Client: The site I have in mind centers on a tryptophan in a helix of bacterial adenylosuccinate synthetase, and my binder is a nanobody.

The target sequence is: MWFYAVVARYSAMIGGIDRWALMKMDVLDGFETIKVCVAYECDGERIDSVPASISKFARCKPVYEEFKGWNCSTREATSFEELPVQAQKYVRWIEELTRVPVSILSVGPNRTHTIVLDV

The starting nanobody is: DVQLVESGGGSVQAGGSLRLSCAASGKTYLILAMGWFRQAPGKEREGVAAGDYVTGRTYYADSVKGRFTVSLDNAENTVYLQMNSLKPEDTALYYCAASTRIISGYLDPREYNYWGQGTQVTVSS

Folding the sequences together gives this model.
């Protein structure tokens, strides 16, 4: 459930991903805090990248930041500007953490809940 | 992309209170942190108090802890500074600042990329 920014950034770099689709943002509507893995703690050291060693990575523990949730429904939004301001900041924050822009948002199960962003 | 406007400065007797406001406009969804900085004549600009829109955490300089309270209005991208028990040493030009990047030094002016014009606070003894 929680977003893992370090792994996402690594996957984007390796896979050539130049934009994200953030799905099911409406699942987050009810959380007071939203946990995001922003780093790993490995052998007493905080790192913000995926180590090349599989055995080293297996010893790492995720470091979470707790994003302050928006506590309201996003399902009525048809554009980015209609989202709660805190949800807009969440999207911006994911872009900062992963260094990849978000081009598509989903705020519900239907195609009508899709918001396309200019990137 | 972002403009900041401070208000609420003025003159007050020692022991008094003032409340500063800073309203952001433009692409305010880019703002991840806002803070208050001050500069007295002949001194370096210093961090006073700051808030993080991501977590809601607040940060204070030791010299103002317990007397000043920073608060963030998530809906309006406005930051407030409630200043109580004011001292003559608090006399300075107070600046609002915003960062659109992830930062780690919340009271470090070098981490902020947007600045207001400043509002004067004068505390007489």
């Amino acid at each position: 459930m929680w977003f893992y920014a370090v792994v996402a950034r690594y996957s984007a770099m390796i896979g050539g991903i130049d934009r994200w689709a953030l799905m099911k943002m409406d699942v987050l509507d009810g959380f007071e805090t939203i946990k995001v893995c922003v780093a790993y703690e490995c052998d007493g050291e905080r790192i913000d990248s995926v180590p090349a060693s599989i055995s080293k990575f297996a010893r790492c523990k995720p470091v979470y930041e707790e994003f302050k949730g928006w506590n309201c429904s996003t399902r009525e939004a048809t554009s980015f500007e209609e989202l709660p301001v805190q949800a807009q900041k969440y999207v911006r924050w994911i872009e900062e953490l992963t260094r990849v822009p978000v081009s598509i948002l989903s705020v519900g199960p239907n195609r009508t809940h899709t918001i396309v962003l200019d990137v | 992309d972002v403009q900041l406007v401070e208000s609420g400065g003025g003159s007050v007797q020692a022991g008094g209170s003032l409340r500063l406001s800073c309203a952001a406009s433009g692409k305010t969804y880019l703002i991840l942190a806002m803070g208050w900085f001050r500069q007295a004549p002949g001194k370096e600009r210093e961090g006073v108090a700051a808030g993080d829109y991501v977590t809601g955490r607040t940060y204070y300089a030791d010299s103002v802890k317990g007397r000043f309270t920073v608060s963030l209005d998530n809906a309006e991208n406005t930051v407030y500074l409630q200043m109580n028990s004011l001292k003559p040493e608090d006399t300075a030009l107070y600046y609002c600042a915003a960062s659109t990047r992830i930062i780690s030094g919340y009271l470090d002016p070098r981490e902020y990329n947007y600045w207001g014009q400043g509002t004067q606070v004068t505390v007489s003894s």

Numbering runs sequentially along each chain, without an antibody scheme. How does the binder sit?

Consultant: That tryptophan is target W93. The binder's CDR1 lies against its helix, near K89 and R92, CDR2 reaches the strand from E65 to K68, and CDR3 meets W93, E96 and L97. All structures and binding changes here are predictions, not measurements. Each candidate is compared with the reference, the best design so far.

Client: Binder L32, in CDR1, packs against target W93. Where does L32F land relative to the reference?

Consultant: On par, as predicted. The phenylalanine also reaches target R92 and E96, while framework N77 loses its hydrogen bond to target K89. The starting design stays.

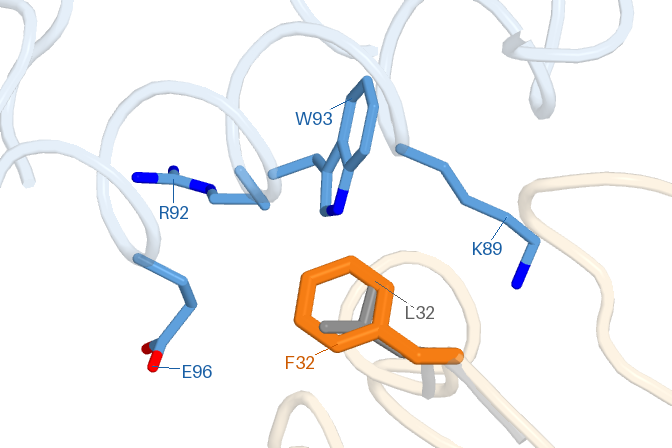
L32F beside target R92, W93 and E96, with the old side chain gray, the new one orange and target residues blue. The close-ups each come from a single predicted structure, whose polar contacts are dashed; the discussion ignores those that don't recur across predictions.

Client: In CDR2, V54 touches target F67 and W93 and bonds backbone to backbone with K68. In CDR3, T100 has a backbone hydrogen bond with target R92. Is V54Y with T100Y worth pursuing?

Consultant: No, predicted binding is far worse, with no reliable placement. Tyrosine may be too bulky beside the target's aromatic rings, but either substitution could be responsible.

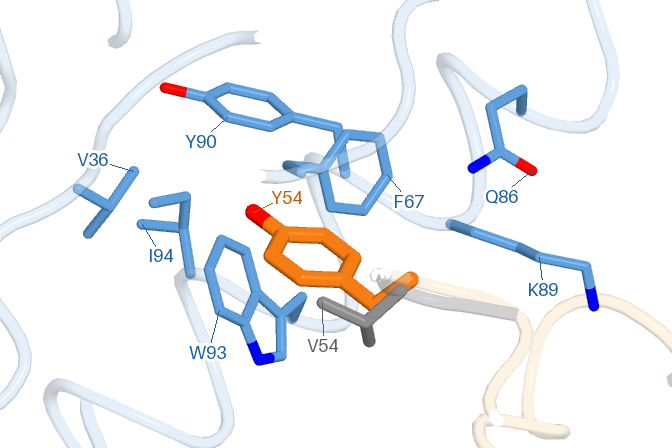
V54Y overlaid on the earlier pose, near target F67, K89 and W93.

Client: CDR1's Y29 rests on target F80 and Q88, and L32 on W93. Does Y29S with L32F compromise recognition?

Consultant: No, predicted recognition improves, and this becomes the reference. Serine keeps both neighbors and F32 again spans R92, W93 and E96, though binder T100 loses its bond to R92. Since L32F alone is neutral, Y29S appears to make the difference, at least alongside F32. A smaller residue may let the loop settle.

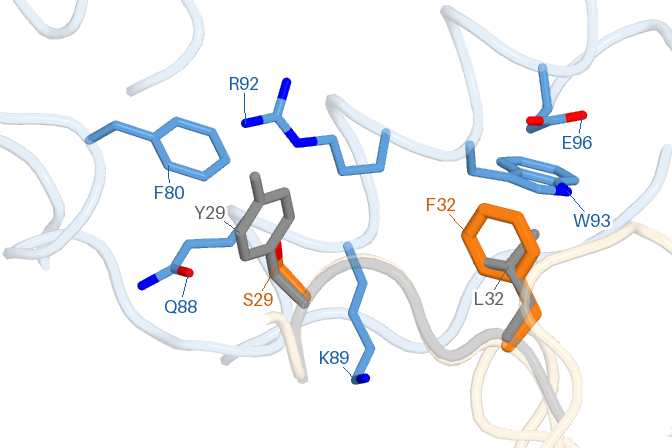
Y29S and L32F with target F80, Q88, R92, W93 and E96.

Client: CDR1's L30 lies against target R92. After L30Y, does the binder attach better?

Consultant: Yes, it is predicted to, and Y30 is carried forward. Tyrosine keeps the packing and adds a hydrogen bond to R92. The gain plausibly comes from pairing a flat ring with a polar hydroxyl, both of which suit arginine.

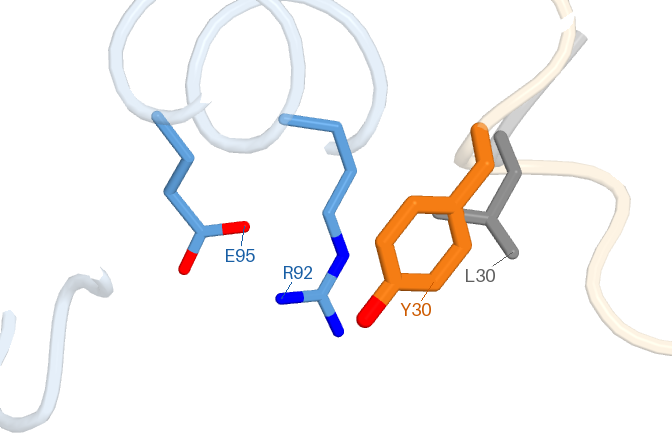
L30Y near target R92 and E95.

Client: CDR1's I31 makes a backbone hydrogen bond with target K89, and F32 covers R92, W93 and E96. Where does I31R with F32V land?

Consultant: Far below the reference in the prediction, without a dependable pose. Arginine brings positive charge near K89 and valine gives up packing surface, so either might hurt.

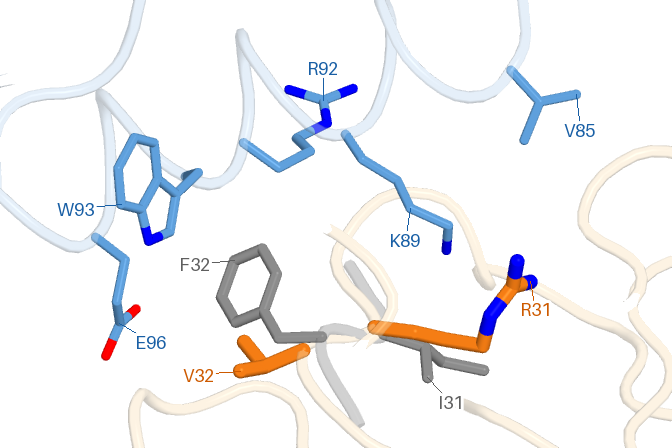
I31R and F32V overlaid on the earlier pose, near target K89, R92 and W93.

Client: Binder S29 sits against target F80, and Y30 packs and bonds with R92. Is S29V with Y30E worth pursuing?

Consultant: No, it is expected to bind far worse, and its position is uncertain. Glutamate could in principle pair with R92, but it sacrifices the ring, while valine adds branching at 29. Their effects cannot be separated.

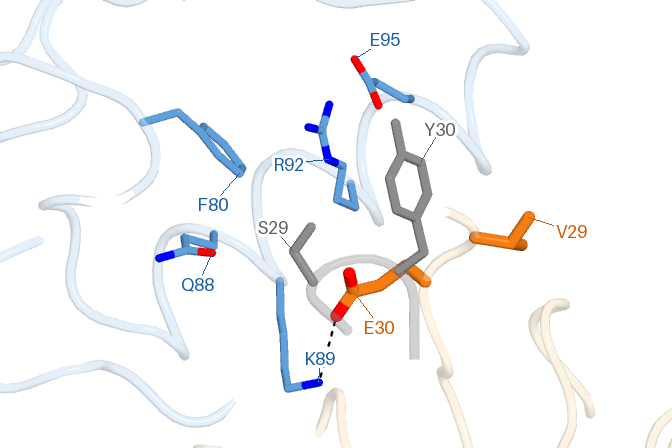
S29V and Y30E near target F80, R92 and E95.

Client: CDR2's T55 only grazes target E65, E66 and K68, while CDR3's I102 packs against W93, E96 and L97. Does T55W with I102K compromise recognition?

Consultant: Yes, severely, in the prediction. K102 forms a salt bridge with target E65, and binder D52 is no longer close to that like charge. But the packing at 102 disappears, and W55 merely brushes E66 and K68. The lost packing may outweigh the charge pairing.

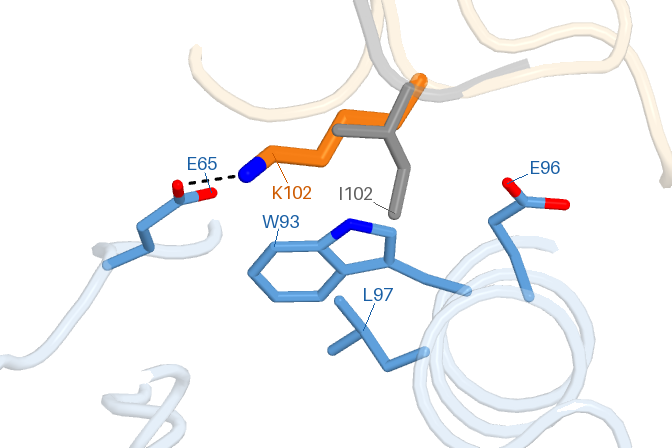
I102K, from the candidate with T55W, near target E65, W93, E96 and L97.

Client: Back to binder I31 and its backbone bond with target K89. After I31E alone, does the binder attach better?

Consultant: No, it is predicted to attach far less well, with no trustworthy pose. An acid near lysine sounds attractive, but isoleucine's side chain may be needed to shape the loop for that backbone bond.

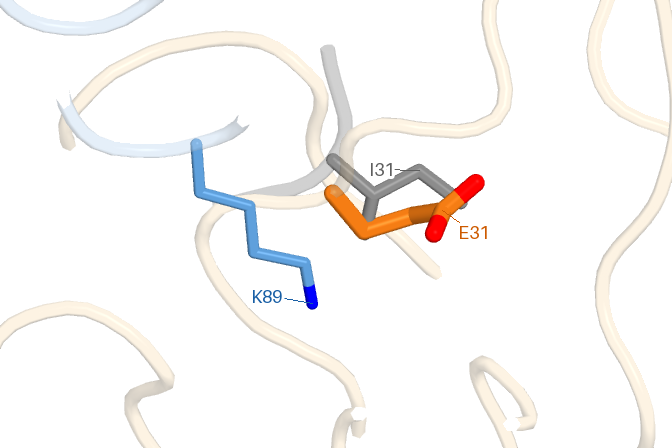
I31E beside target K89.

Client: Binder T55 still skims the target strand, and I102 rests on W93, E96 and L97. Where does T55H with I102K land?

Consultant: Above the reference in predicted binding, so both substitutions are kept. H55 packs against target E66 and hydrogen-bonds to it. K102 bridges to E65, retains the packing on W93, E96 and L97, and adds a backbone hydrogen bond with E96. The D52 repulsion again drops out.

Only position 55 differs from the T55W pair, so histidine suits it much better than tryptophan, perhaps by letting the lysine lay its hydrocarbon stem on the helix. Neither substitution is seen alone.

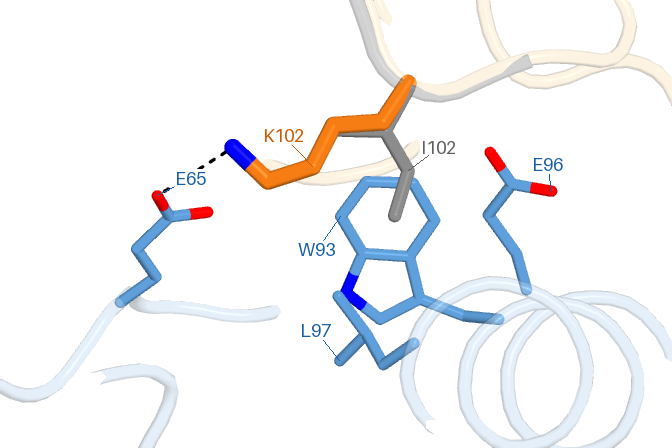
I102K, from the candidate with T55H, near target E65, W93, E96 and L97.

Client: Binder S29 now touches target F80 and hydrogen-bonds to R92. CDR2's Y53 packs on K89 and has a backbone bond with Q86. Is S29G with Y53K worth pursuing?

Consultant: No, computed binding is far worse, and no clear pose emerges. Glycine removes the hydroxyl and may loosen the loop, while lysine could repel K89. Either might account for it.

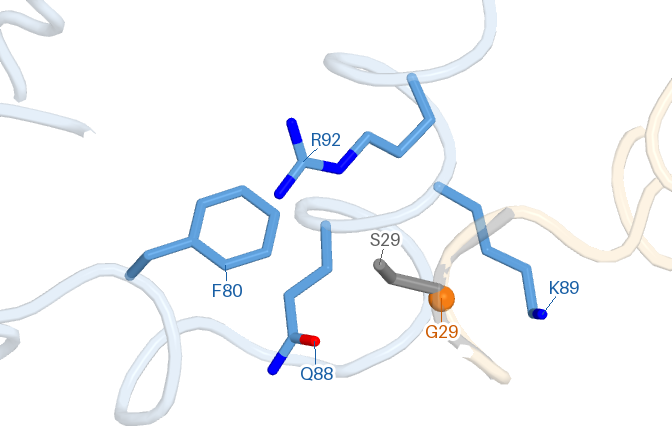
S29G overlaid on the earlier pose, near target F80, Q88 and R92.

Client: Binder I31 has its backbone bond with target K89, and CDR3's R101 hardly reaches E96. Does I31L with R101P compromise recognition?

Consultant: Yes, predicted recognition falls sharply, and the placement is unreliable. Leucine shifts a branch point and proline restricts the backbone next to K102, so either loop might be distorted.

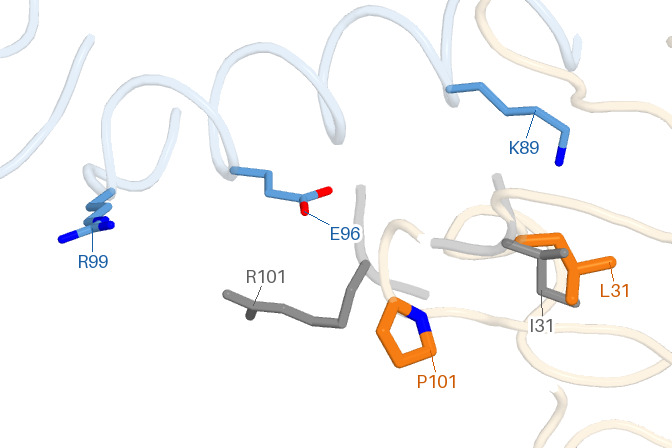
I31L and R101P near target K89, E96 and R99.

Client: Binder F32 lies across target R92, W93 and E96. After F32S, does the binder attach better?

Consultant: No, far less well by prediction. Serine holds no lasting contact, binder K102 loses its packing on W93 and E96, and H55's hydrogen bond moves to the backbone of target E66. The ring seems to support the surrounding interface too.

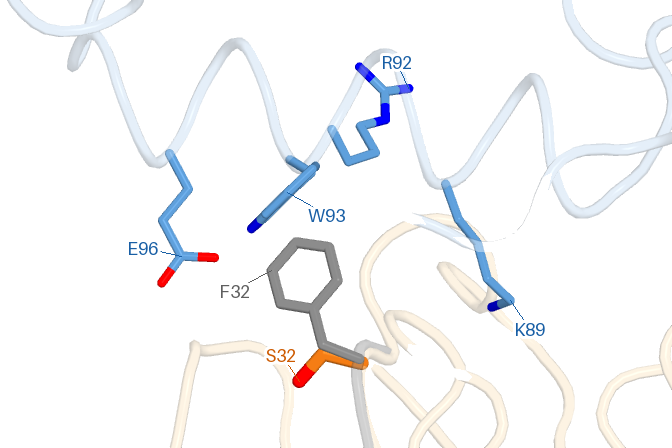
F32S beside target R92, W93 and E96.

Client: Take F32 on that same patch, and Y53, which contacts target Q86 and K89. Where does F32D with Y53S land?

Consultant: Far below the reference, the prediction says, with no settled pose. Two rings go at once, and aspartate sits near acidic E96. Shrinking 32 alone is already costly, so this says little about 53.

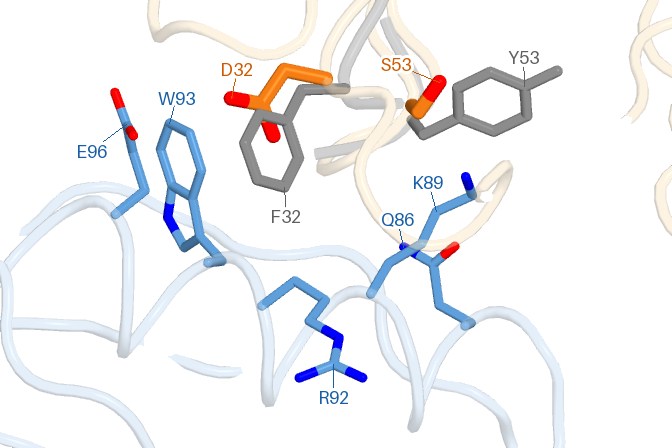
F32D and Y53S overlaid on the earlier pose, near target Q86, K89, W93 and E96.

Client: Binder S29 contacts target F80 and R92. Is S29Y, restoring the original residue, worth pursuing?

Consultant: No, it is predicted to bind far worse and cannot be placed reliably. Tyrosine is tolerated in the starting design, so context matters. With Y30 next door and the other substitutions in place, there may no longer be room.

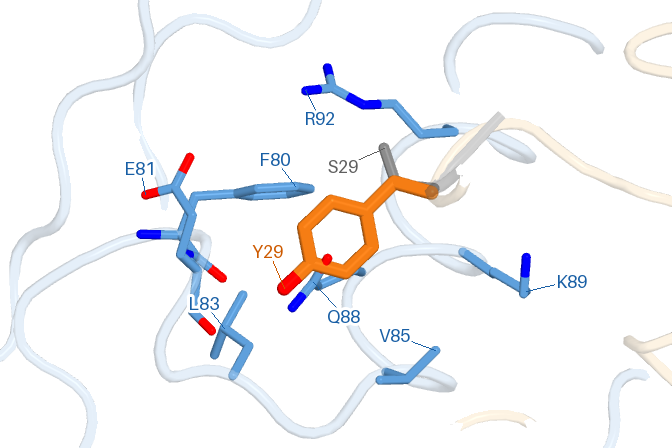
S29Y overlaid on the earlier pose, near target F80, Q88 and R92.

Client: Binder T100 now makes only glancing contact with target E96. Does T100K compromise recognition?

Consultant: Yes, heavily, in the model, leaving no credible pose. So slight a contact does not explain it. Threonine may help hold CDR3's shape, which would also fit the result for the pair containing T100Y.

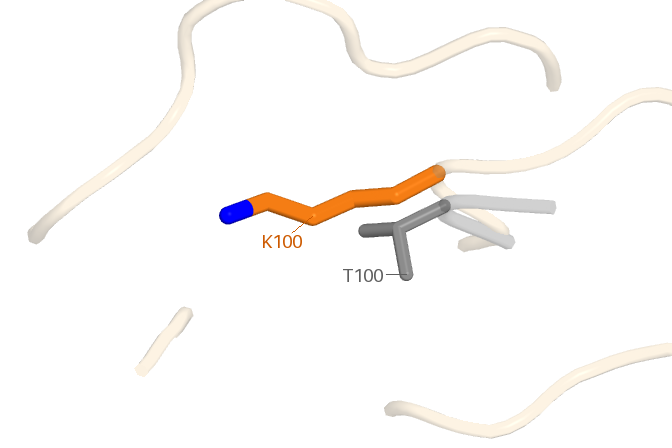
T100K overlaid on the earlier pose, with no target residue close enough to be drawn.

Client: Binder V54 packs on target F67 and W93 and pairs its backbone with K68. After V54I, does the binder attach better?

Consultant: No, about as before in the prediction, so V54 stays. Isoleucine keeps those contacts, though binder H55 loses its bond and packing with E66. The extra carbon seems tolerated, and those histidine contacts may not be essential.

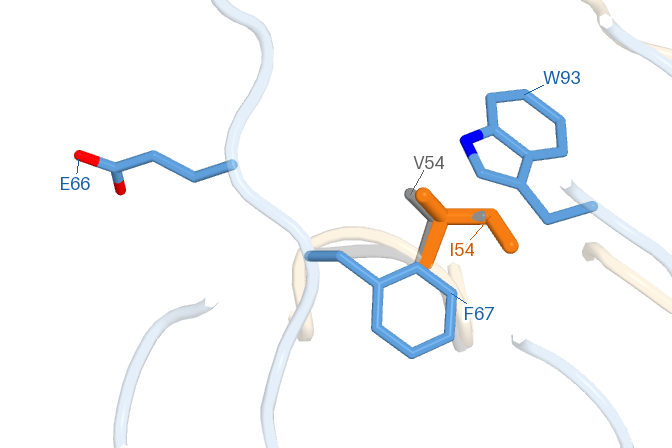
V54I beside target E66, F67 and W93.

Client: Again binder F32, spanning target R92, W93 and E96. Where does F32W land?

Consultant: Far below the reference in computed binding, with its position in doubt. The double ring is probably too large for a space that accepts leucine or phenylalanine.

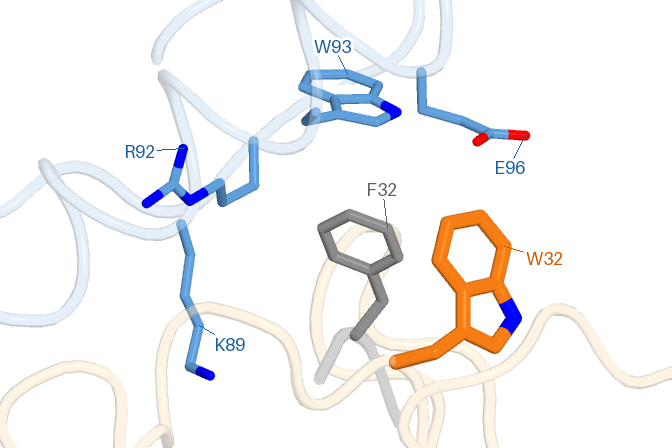
F32W near target K89, R92, W93 and E96.

Client: Binder Y30 packs against target R92 and hydrogen-bonds to it. Is Y30K worth pursuing?

Consultant: No, predicted binding is far worse. Lysine finds no stable contact and the binder shifts, losing H55's bond to target E66 and K102's packing on L97. Repulsion from R92 and the missing ring are both likely causes.

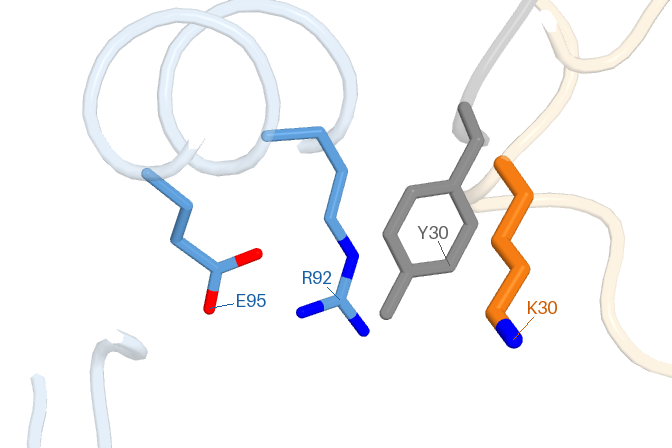
Y30K near target R92 and E95.

Client: Which design is best overall?

Consultant: The one carrying Y29S, L30Y, L32F, T55H and I102K, with a confidently modelled interface and far better predicted binding than the start.

Its sequence is: DVQLVESGGGSVQAGGSLRLSCAASGKTSYIFAMGWFRQAPGKEREGVAAGDYVHGRTYYADSVKGRFTVSLDNAENTVYLQMNSLKPEDTALYYCAASTRKISGYLDPREYNYWGQGTQVTVSS

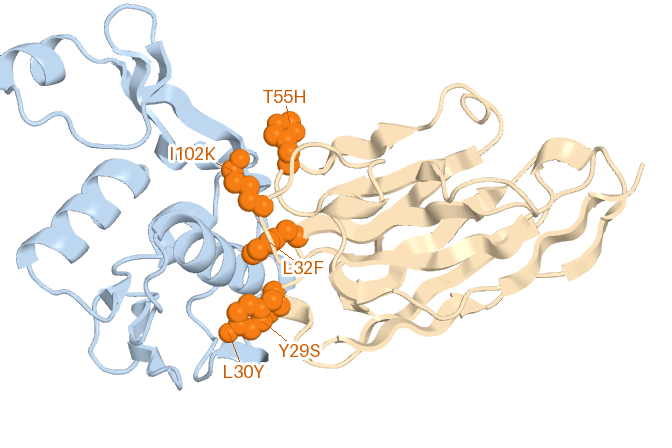
The final complex, with the target pale blue, the binder pale orange and the side chains that differ from the start as orange spheres.

Client: What does this target want from a binder?

Consultant: The predictions favor covering target W93 with binder positions 32, 54 and 102. That means phenylalanine at 32, where leucine serves in the starting design, valine or isoleucine at 54, and lysine at 102, paired with histidine at 55 to meet target E65 and E66. At target R92, they favor a small serine at 29 and tyrosine at 30. Binder T28, I31 and Y53 keep backbone hydrogen bonds with target K89 and Q86, and framework N74 also bonds to Q86.

They disfavor serine or tryptophan at 32, lysine at 30 or 100, glutamate at 31, tryptophan at 55 alongside K102, and a return to tyrosine at 29. Charge near an opposite charge is not enough: the favored charged substitution also preserves the packing it inherits.